Reshaping a minibinder for a DOMON-like domain

The target is a DOMON-like domain-containing protein from a Deltaproteobacteria bacterium. The binding site combines an exposed strand with a neighbouring loop rich in proline and arginine.

Target sequence: MITMTPSTPCTAVLTRHPGTYSQAVQGIEARVRWTEDGALALAYTLDGDLTRLQIPPPRPPRRADRLWQHTCFEAFIAVKGNSEYYEFNFAPSGEWAAYAFRRYRDGAPLVDEELAPRISVRNAENRLELNAIIRFDRLPALQPAAPLRLALSAVIEEDGGMLSYWALTHPPGTPDFHHPDAFALEIKTRDVVAVNNPT

The 83-residue starting binder: MLRADVWEYDPEDDEDEDWYDMGYIEIDDDGSYTLHESEDYEPNEGEYVLYKARYEDEDGKKWDEYMTIEDDEDFEEFVDNFK

Folding the sequences together gives this model.
Amino acid sequence: MITMTPSTPCTAVLTRHPGTYSQAVQGIEARVRWTEDGALALAYTLDGDLTRLQIPPPRPPRRADRLWQHTCFEAFIAVKGNSEYYEFNFAPSGEWAAYAFRRYRDGAPLVDEELAPRISVRNAENRLELNAIIRFDRLPALQPAAPLRLALSAVIEEDGGMLSYWALTHPPGTPDFHHPDAFALEIKTRDVVAVNNPT
Amino acid sequence: MLRADVWEYDPEDDEDEDWYDMGYIEIDDDGSYTLHESEDYEPNEGEYVLYKARYEDEDGKKWDEYMTIEDDEDFEEFVDNFK
């Protein structure tokens, strides 16, 4: 279990699912922190040969479904102990999707454009970075100030259409980012449970 | 001092170019910035503007960065990302 406190950003490595292959990706890291105004900031860093990857080009932002059919970064967010969770998908194009689940894979798309995460993307010769900021004000299942559990993942498309699946942890079997054991990052609440602050 | 070349996405541009030259941004050591608009730049009046910046960091690594801007606060965040 990986734990983030309000005052300390967390960096975690995404592990490639052993049933999938990649020659082009050397590694993927994710970093998570609270912003000053209480939003969740996510940063994904991919190191690899970007010329061998299929990276959707920048586009005007819009909600789009099935972004996981191509290169995309994902975050799953739940209150610790709850079966409800949200899924966000962030494409390097700036397109995004959001979904609300009552329990494991039992959910539906959220089409509210006010949910749009703030996405920025930058790339250099052998590195792709995607940053996303998620506000919680329209996510009612997350409104109580309580510890959160996160699953962080990525789908990476290479030349030829081959996909590799990357996550904090992979439960046994085929890739399954929704699996409860994949929620391997705990985030303590910002104002009440800071590890080193008395109340 | 950091310098970033900047472009704005033009969805109504012809099929040859989707980006038009906005000019460049200079960032001083104190964090303030100045936008030097290109002669031909005409700001987009839509609610969303997709920007691209190209800059070189202190190690000589060259970056392309993209962000969607809705207001002045977003634009300041975009510039802050260069740092």

The binder's fifth strand pairs with the target's, with backbone hydrogen bonds from binder D64 and Y66 to target N123 and V121. Every structure and outcome here comes from computer prediction, not from an experiment. Each mutant carries replacements in the binder and is compared with the running best, initially the starting design.

The first mutant combines Y55→F and E77→L, and is predicted to be strongly deleterious. Y55, on the fourth strand, hydrogen-bonds to target R122, while E77, on the helix, forms a salt bridge with target R118. Neither new side chain can make those bonds, and the binder finds no reliable placement. Either loss could be responsible.

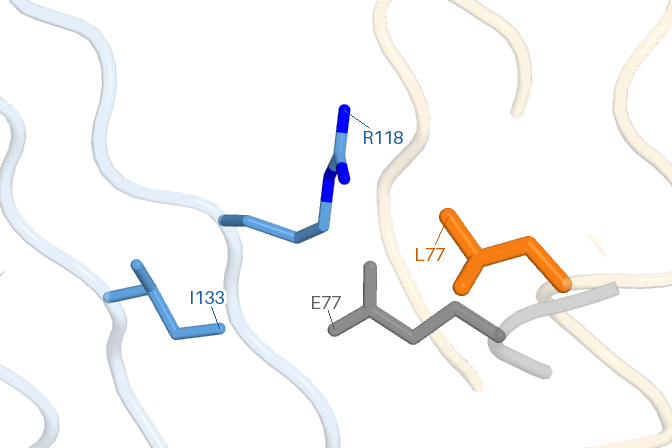
E77→L beside target R118 and I133, with the old side chain gray, the new one orange and target residues blue. The close-ups each come from a single predicted structure, whose polar contacts are dashed; only those that persist from model to model count as bonds in the text.

With Y66→E and D74→S, the modelled interaction gets far weaker, and the binding mode becomes uncertain. Y66 rests against target P58, and D74, in a loop, pairs with target R118. Glutamate is a poor substitute for a ring against proline, and serine has no charge to offer arginine.

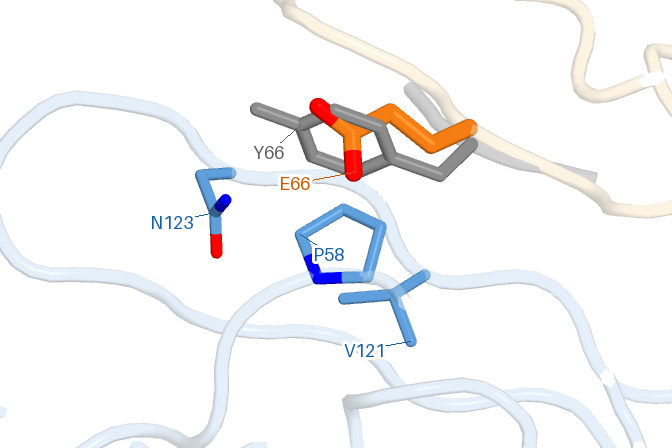
Y66→E with target P58, V121 and N123.

K62→Q together with N81→T is predicted to be neutral. Position 62 only grazes target N123 and A124 before and after, and position 81 stays at the fringe of target S120. The binder's D74 loses its salt bridge while other contacts form, hinting that this bridge is dispensable. The starting design stays in place.

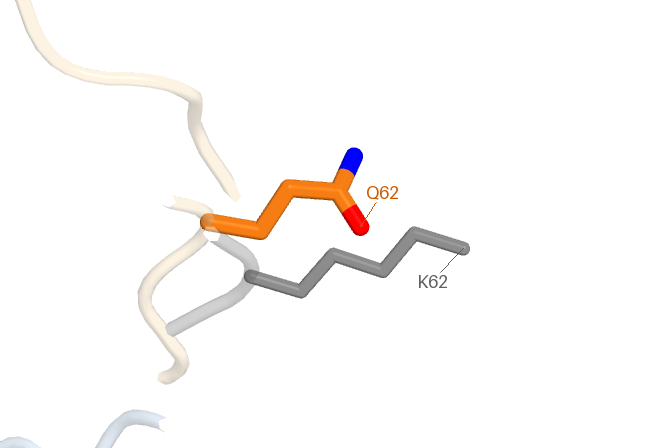
K62→Q, with no target residue near enough to show.

Pairing D16→E with K61→E is also predicted to be harmless, with no gain to keep. Loop position 16 makes no lasting target contact. On the fifth strand, either side chain at 61 lies against target A124. Glutamate removes a positive charge near target R127, but no net benefit shows.

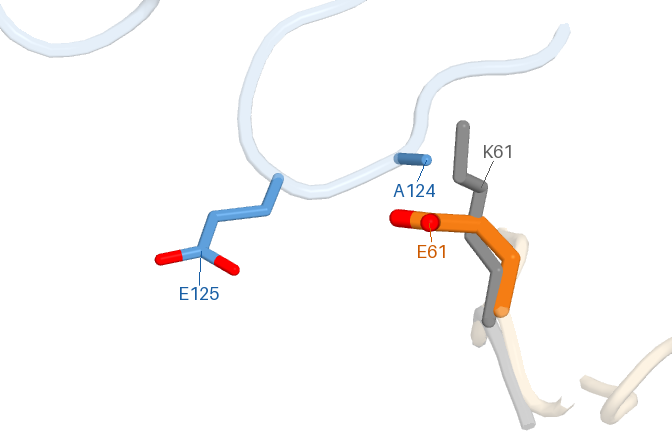
K61→E next to target A124 and E125.

W63→L with M67→Y is predicted to destabilize the complex severely, leaving no dependable structure. W63 spreads across target R122, N123, A124, R127 and E129, a surface leucine is probably too small to cover. M67 lies against target R118 and S120, where a rigid ring may fit poorly.

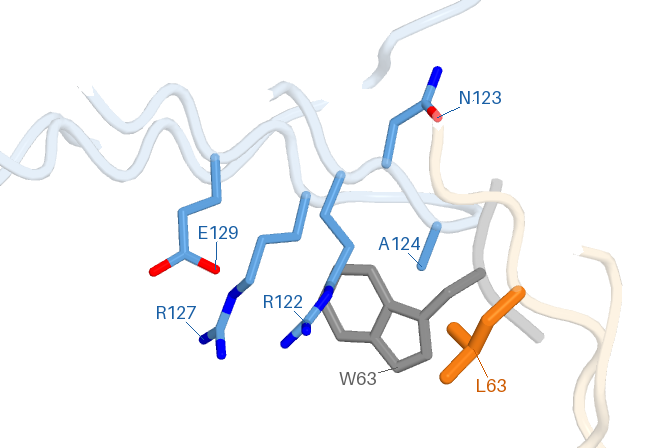
W63→L among target R122, N123, A124, R127 and E129.

The single replacement E70→K is predicted to be beneficial, and becomes the running best. Neither side chain at this fifth-strand position holds a contact with the target, so contacts do not explain the gain. One possibility is that lysine eases repulsion within a very acidic binder.

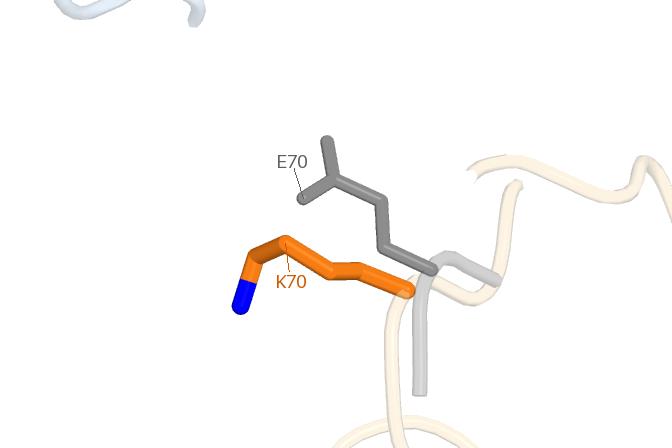
E70→K, with no target residue within drawing range.

Next come Y66→K and F82→M, which are predicted to be very harmful. No trustworthy arrangement emerges. F82, on the helix, has no steady target contact, though it may support the fold. Both charged substitutes for Y66 have now fared badly, each with a second replacement, suggesting that target P58 favors the ring.

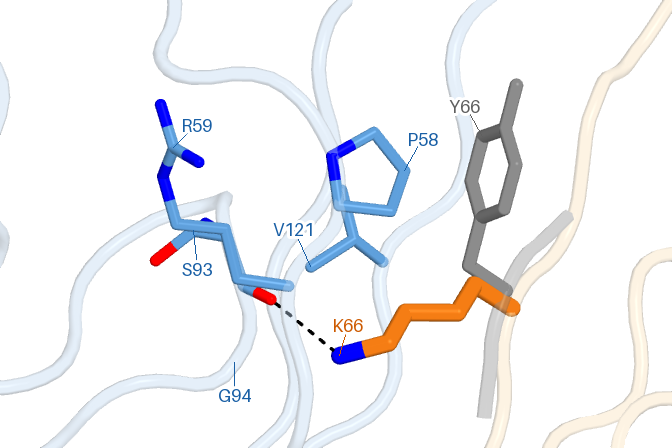
Y66→K with target P58, R59, S93, G94 and V121.

T68→S leaves the modelled interaction about the same and is not kept. Serine meets target P61 as threonine does, so the methyl group on this fifth-strand residue seems to matter little.

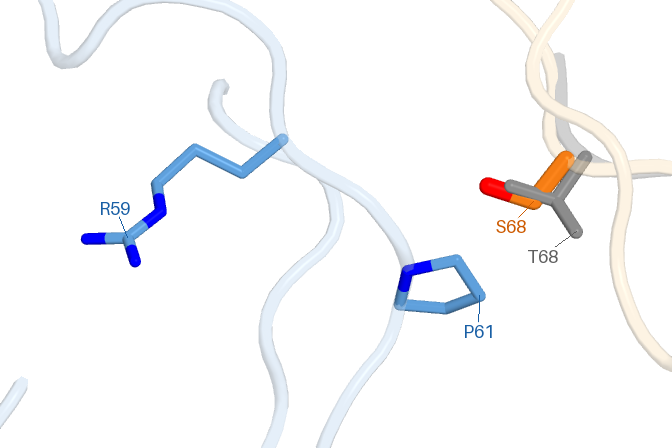
T68→S near target R59 and P61.

The mutant with P11→D and E65→A is predicted to stabilize the complex. Loop position 11, previously out of contact, forms a salt bridge with target R62. Alanine at 65 still touches target R122, so glutamate's length and charge appear unnecessary there. The binder's W19 also settles onto target P58, R59 and P60, while its L50 leaves R59. The credit cannot be divided, and both replacements join the running best.

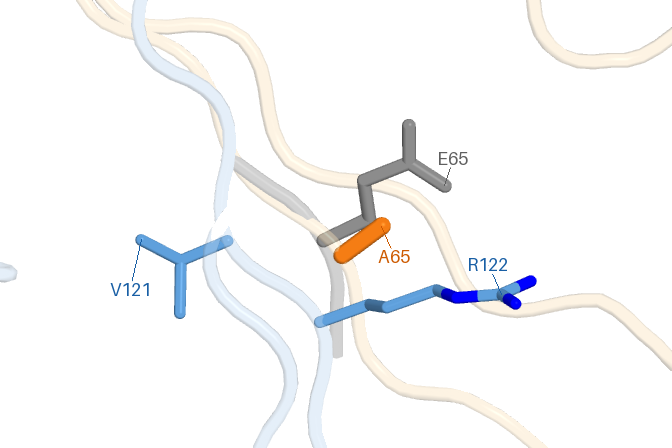
E65→A beside target V121 and R122.

Y48→F plus E77→I is predicted to be strongly deleterious, with no convincing docked position. Y48, on the fourth strand, lies along target P60, P61 and R62. Phenylalanine keeps that ring, so suspicion falls more on the lost salt bridge from E77 to target R118, although the missing hydroxyl may matter too.

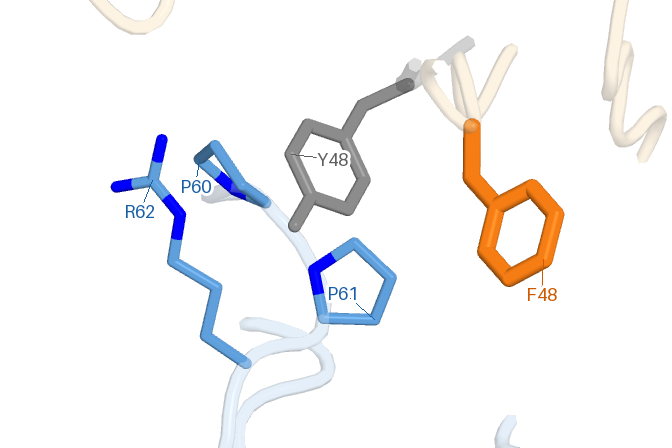
Y48→F laid onto the earlier design's pose, with target P60, P61 and R62.

When K61→E returns alongside N81→L, the modelled interaction gets stronger, and both are carried forward. E61 keeps the contact with target A124 without the like charge near target R127. Leucine gives helix position 81 a steady contact with target S120. Since K61→E was neutral earlier, leucine is the tempting explanation, but the partner replacement and background both differ. The gain comes even though D11 loses its bridge to target R62.

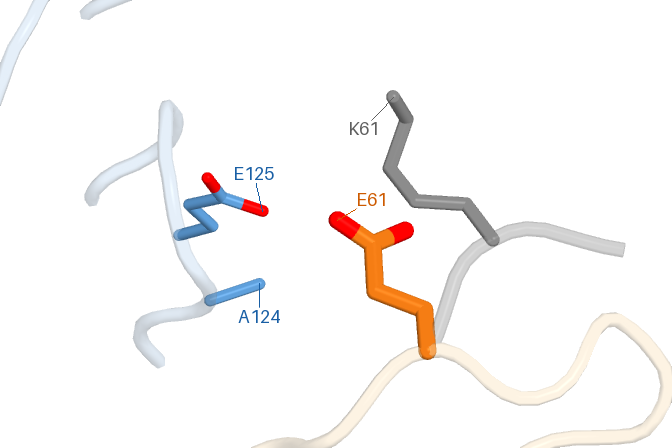
K61→E near target A124 and E125, with the old binder laid onto the new pose.

D13→S and E15→N are predicted to be neutral together, and the running best stands. These loop positions stay clear of the target before and after, and their charges seem to contribute little.

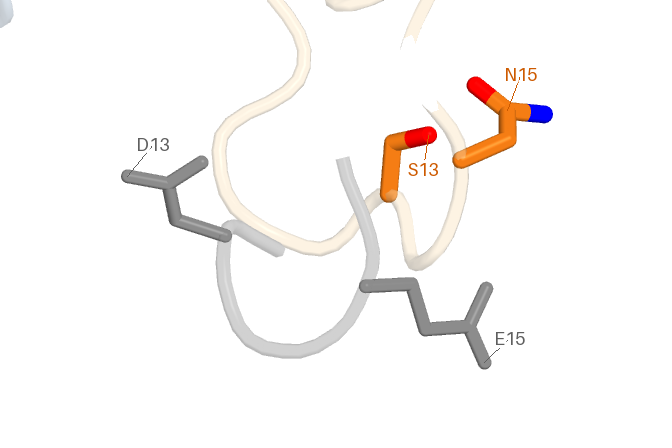
E15→N and D13→S, with the old binder laid onto the new pose and no target residue close enough to draw.

Combining Y55→W with T68→I is predicted to destabilize the complex greatly. Tryptophan lies against target R122 but loses tyrosine's hydrogen bond. Isoleucine still reaches target P61, though it is bulkier than the tolerated serine. Elsewhere, binder W63 slips off target E129, and D74 takes over a salt bridge to target R118 that binder E73 holds in the running best.

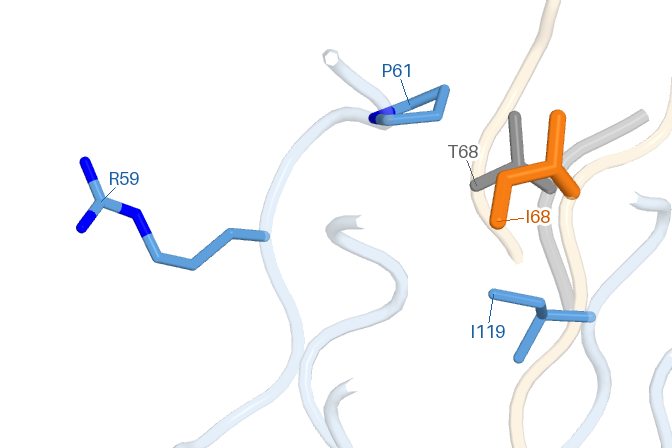
T68→I with target R59, P61 and I119.

On its own, M67→K is predicted to be harmful. Lysine preserves methionine's contact with target S120 but brings a positive charge close to target R118, and repulsion is the likely cost. The binder's A65 also loses touch with target R122, and its Y66 gives up a hydrogen bond to the backbone of target P92.

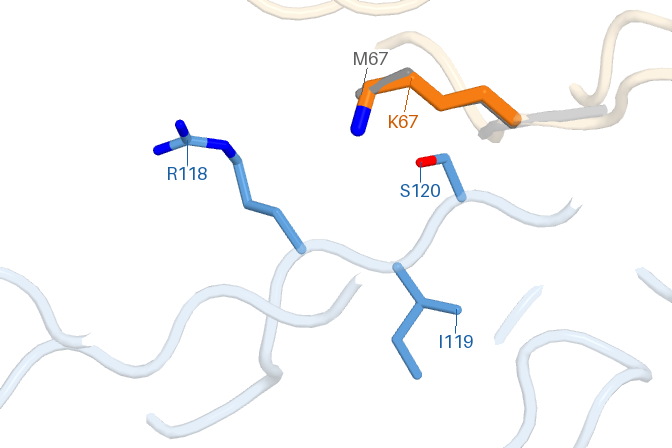
M67→K beside target R118, I119 and S120.

Under Y9→Q and A65→I, the modelled interaction gets much weaker. Y9, on the first strand, rests on target P60, a contact glutamine does not sustain. Isoleucine still meets target R122, but its branched shape may crowd the paired strands. Binder W19 and L50 also lose contacts with target P58 and R59, respectively.

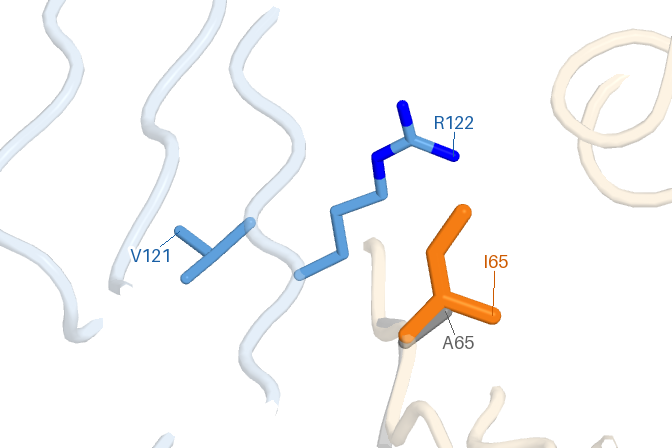
A65→I next to target V121 and R122.

Y55→S with L81→F is predicted to be highly deleterious. Phenylalanine touches target R122 as well as S120, but serine makes no lasting target contact. Every substitute tried for Y55 lacks its hydrogen bond to R122, which suggests that both the hydroxyl and its reach matter, though none is tested alone.

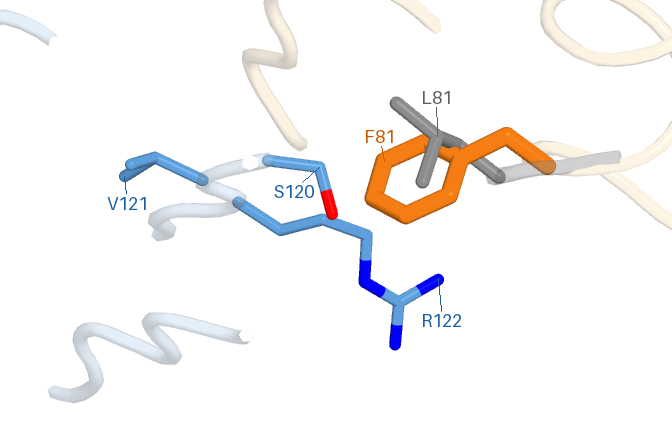
L81→F with target S120, V121 and R122.

W19→M together with E77→W is predicted to destabilize the complex. On the second strand, methionine gives up tryptophan's contact with target P58. W77 trades the salt bridge for a spread across target R118, S120, N131 and I133, while binder L81 loses S120. The added packing apparently does not repay these losses.

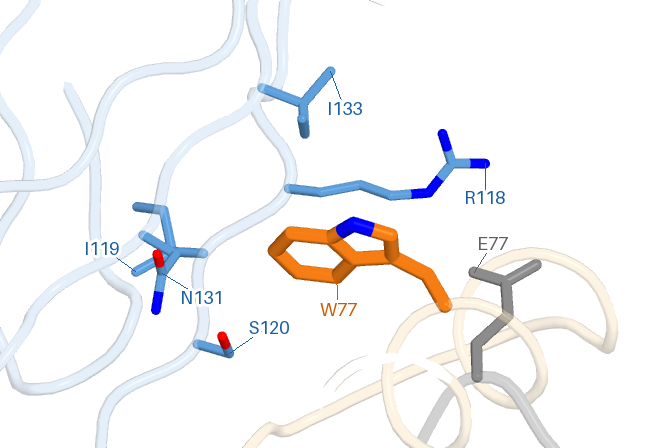
E77→W among target R118, I119, S120, N131 and I133.

The overall best design carries P11→D, K61→E, E65→A, E70→K and N81→L. Its predicted interface is confident, and its modelled interaction is far stronger than that of the starting design.

Final sequence: MLRADVWEYDDEDDEDEDWYDMGYIEIDDDGSYTLHESEDYEPNEGEYVLYKARYEDEDGEKWDAYMTIKDDEDFEEFVDLFK

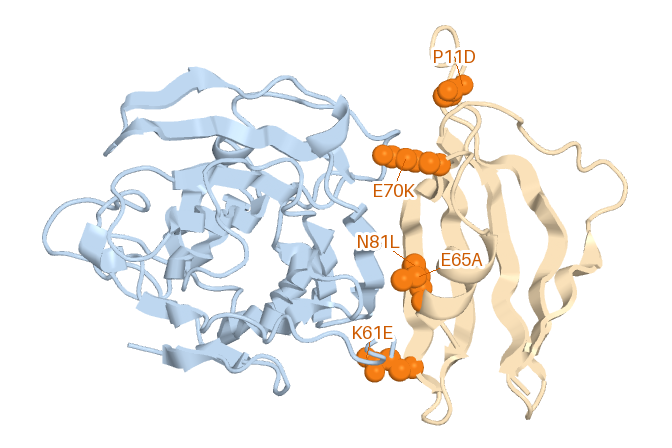
The final complex, with the target pale blue, the binder pale orange and side chains that differ from the start as orange spheres.

For this target, the predictions favor a binder that pairs a strand with target V121 and N123, through binder positions 66 and 64, and lays a broad tryptophan at 63 across the neighbouring side chains. They favor rings against the target's prolines, supplied by Y9, W19, Y48 and Y66, with L50 alongside. Target R122 appears to want the hydrogen bond from Y55, and target R118 acidic partners, here E77 and E73. Near target S120, uncharged M67 and L81 fit well. Alanine suffices at 65, and serine or threonine at 68, while glutamate at 61 and lysine at 70 belong to the favored combination.

The predictions argue against a positive charge at 67, the clearest warning because it is tested alone. Paired replacements suggest also avoiding a charge at 66, a smaller residue at 63, a hydrophobic one at 77, isoleucine at 65 or 68, and any change that costs Y55 its hydrogen bond.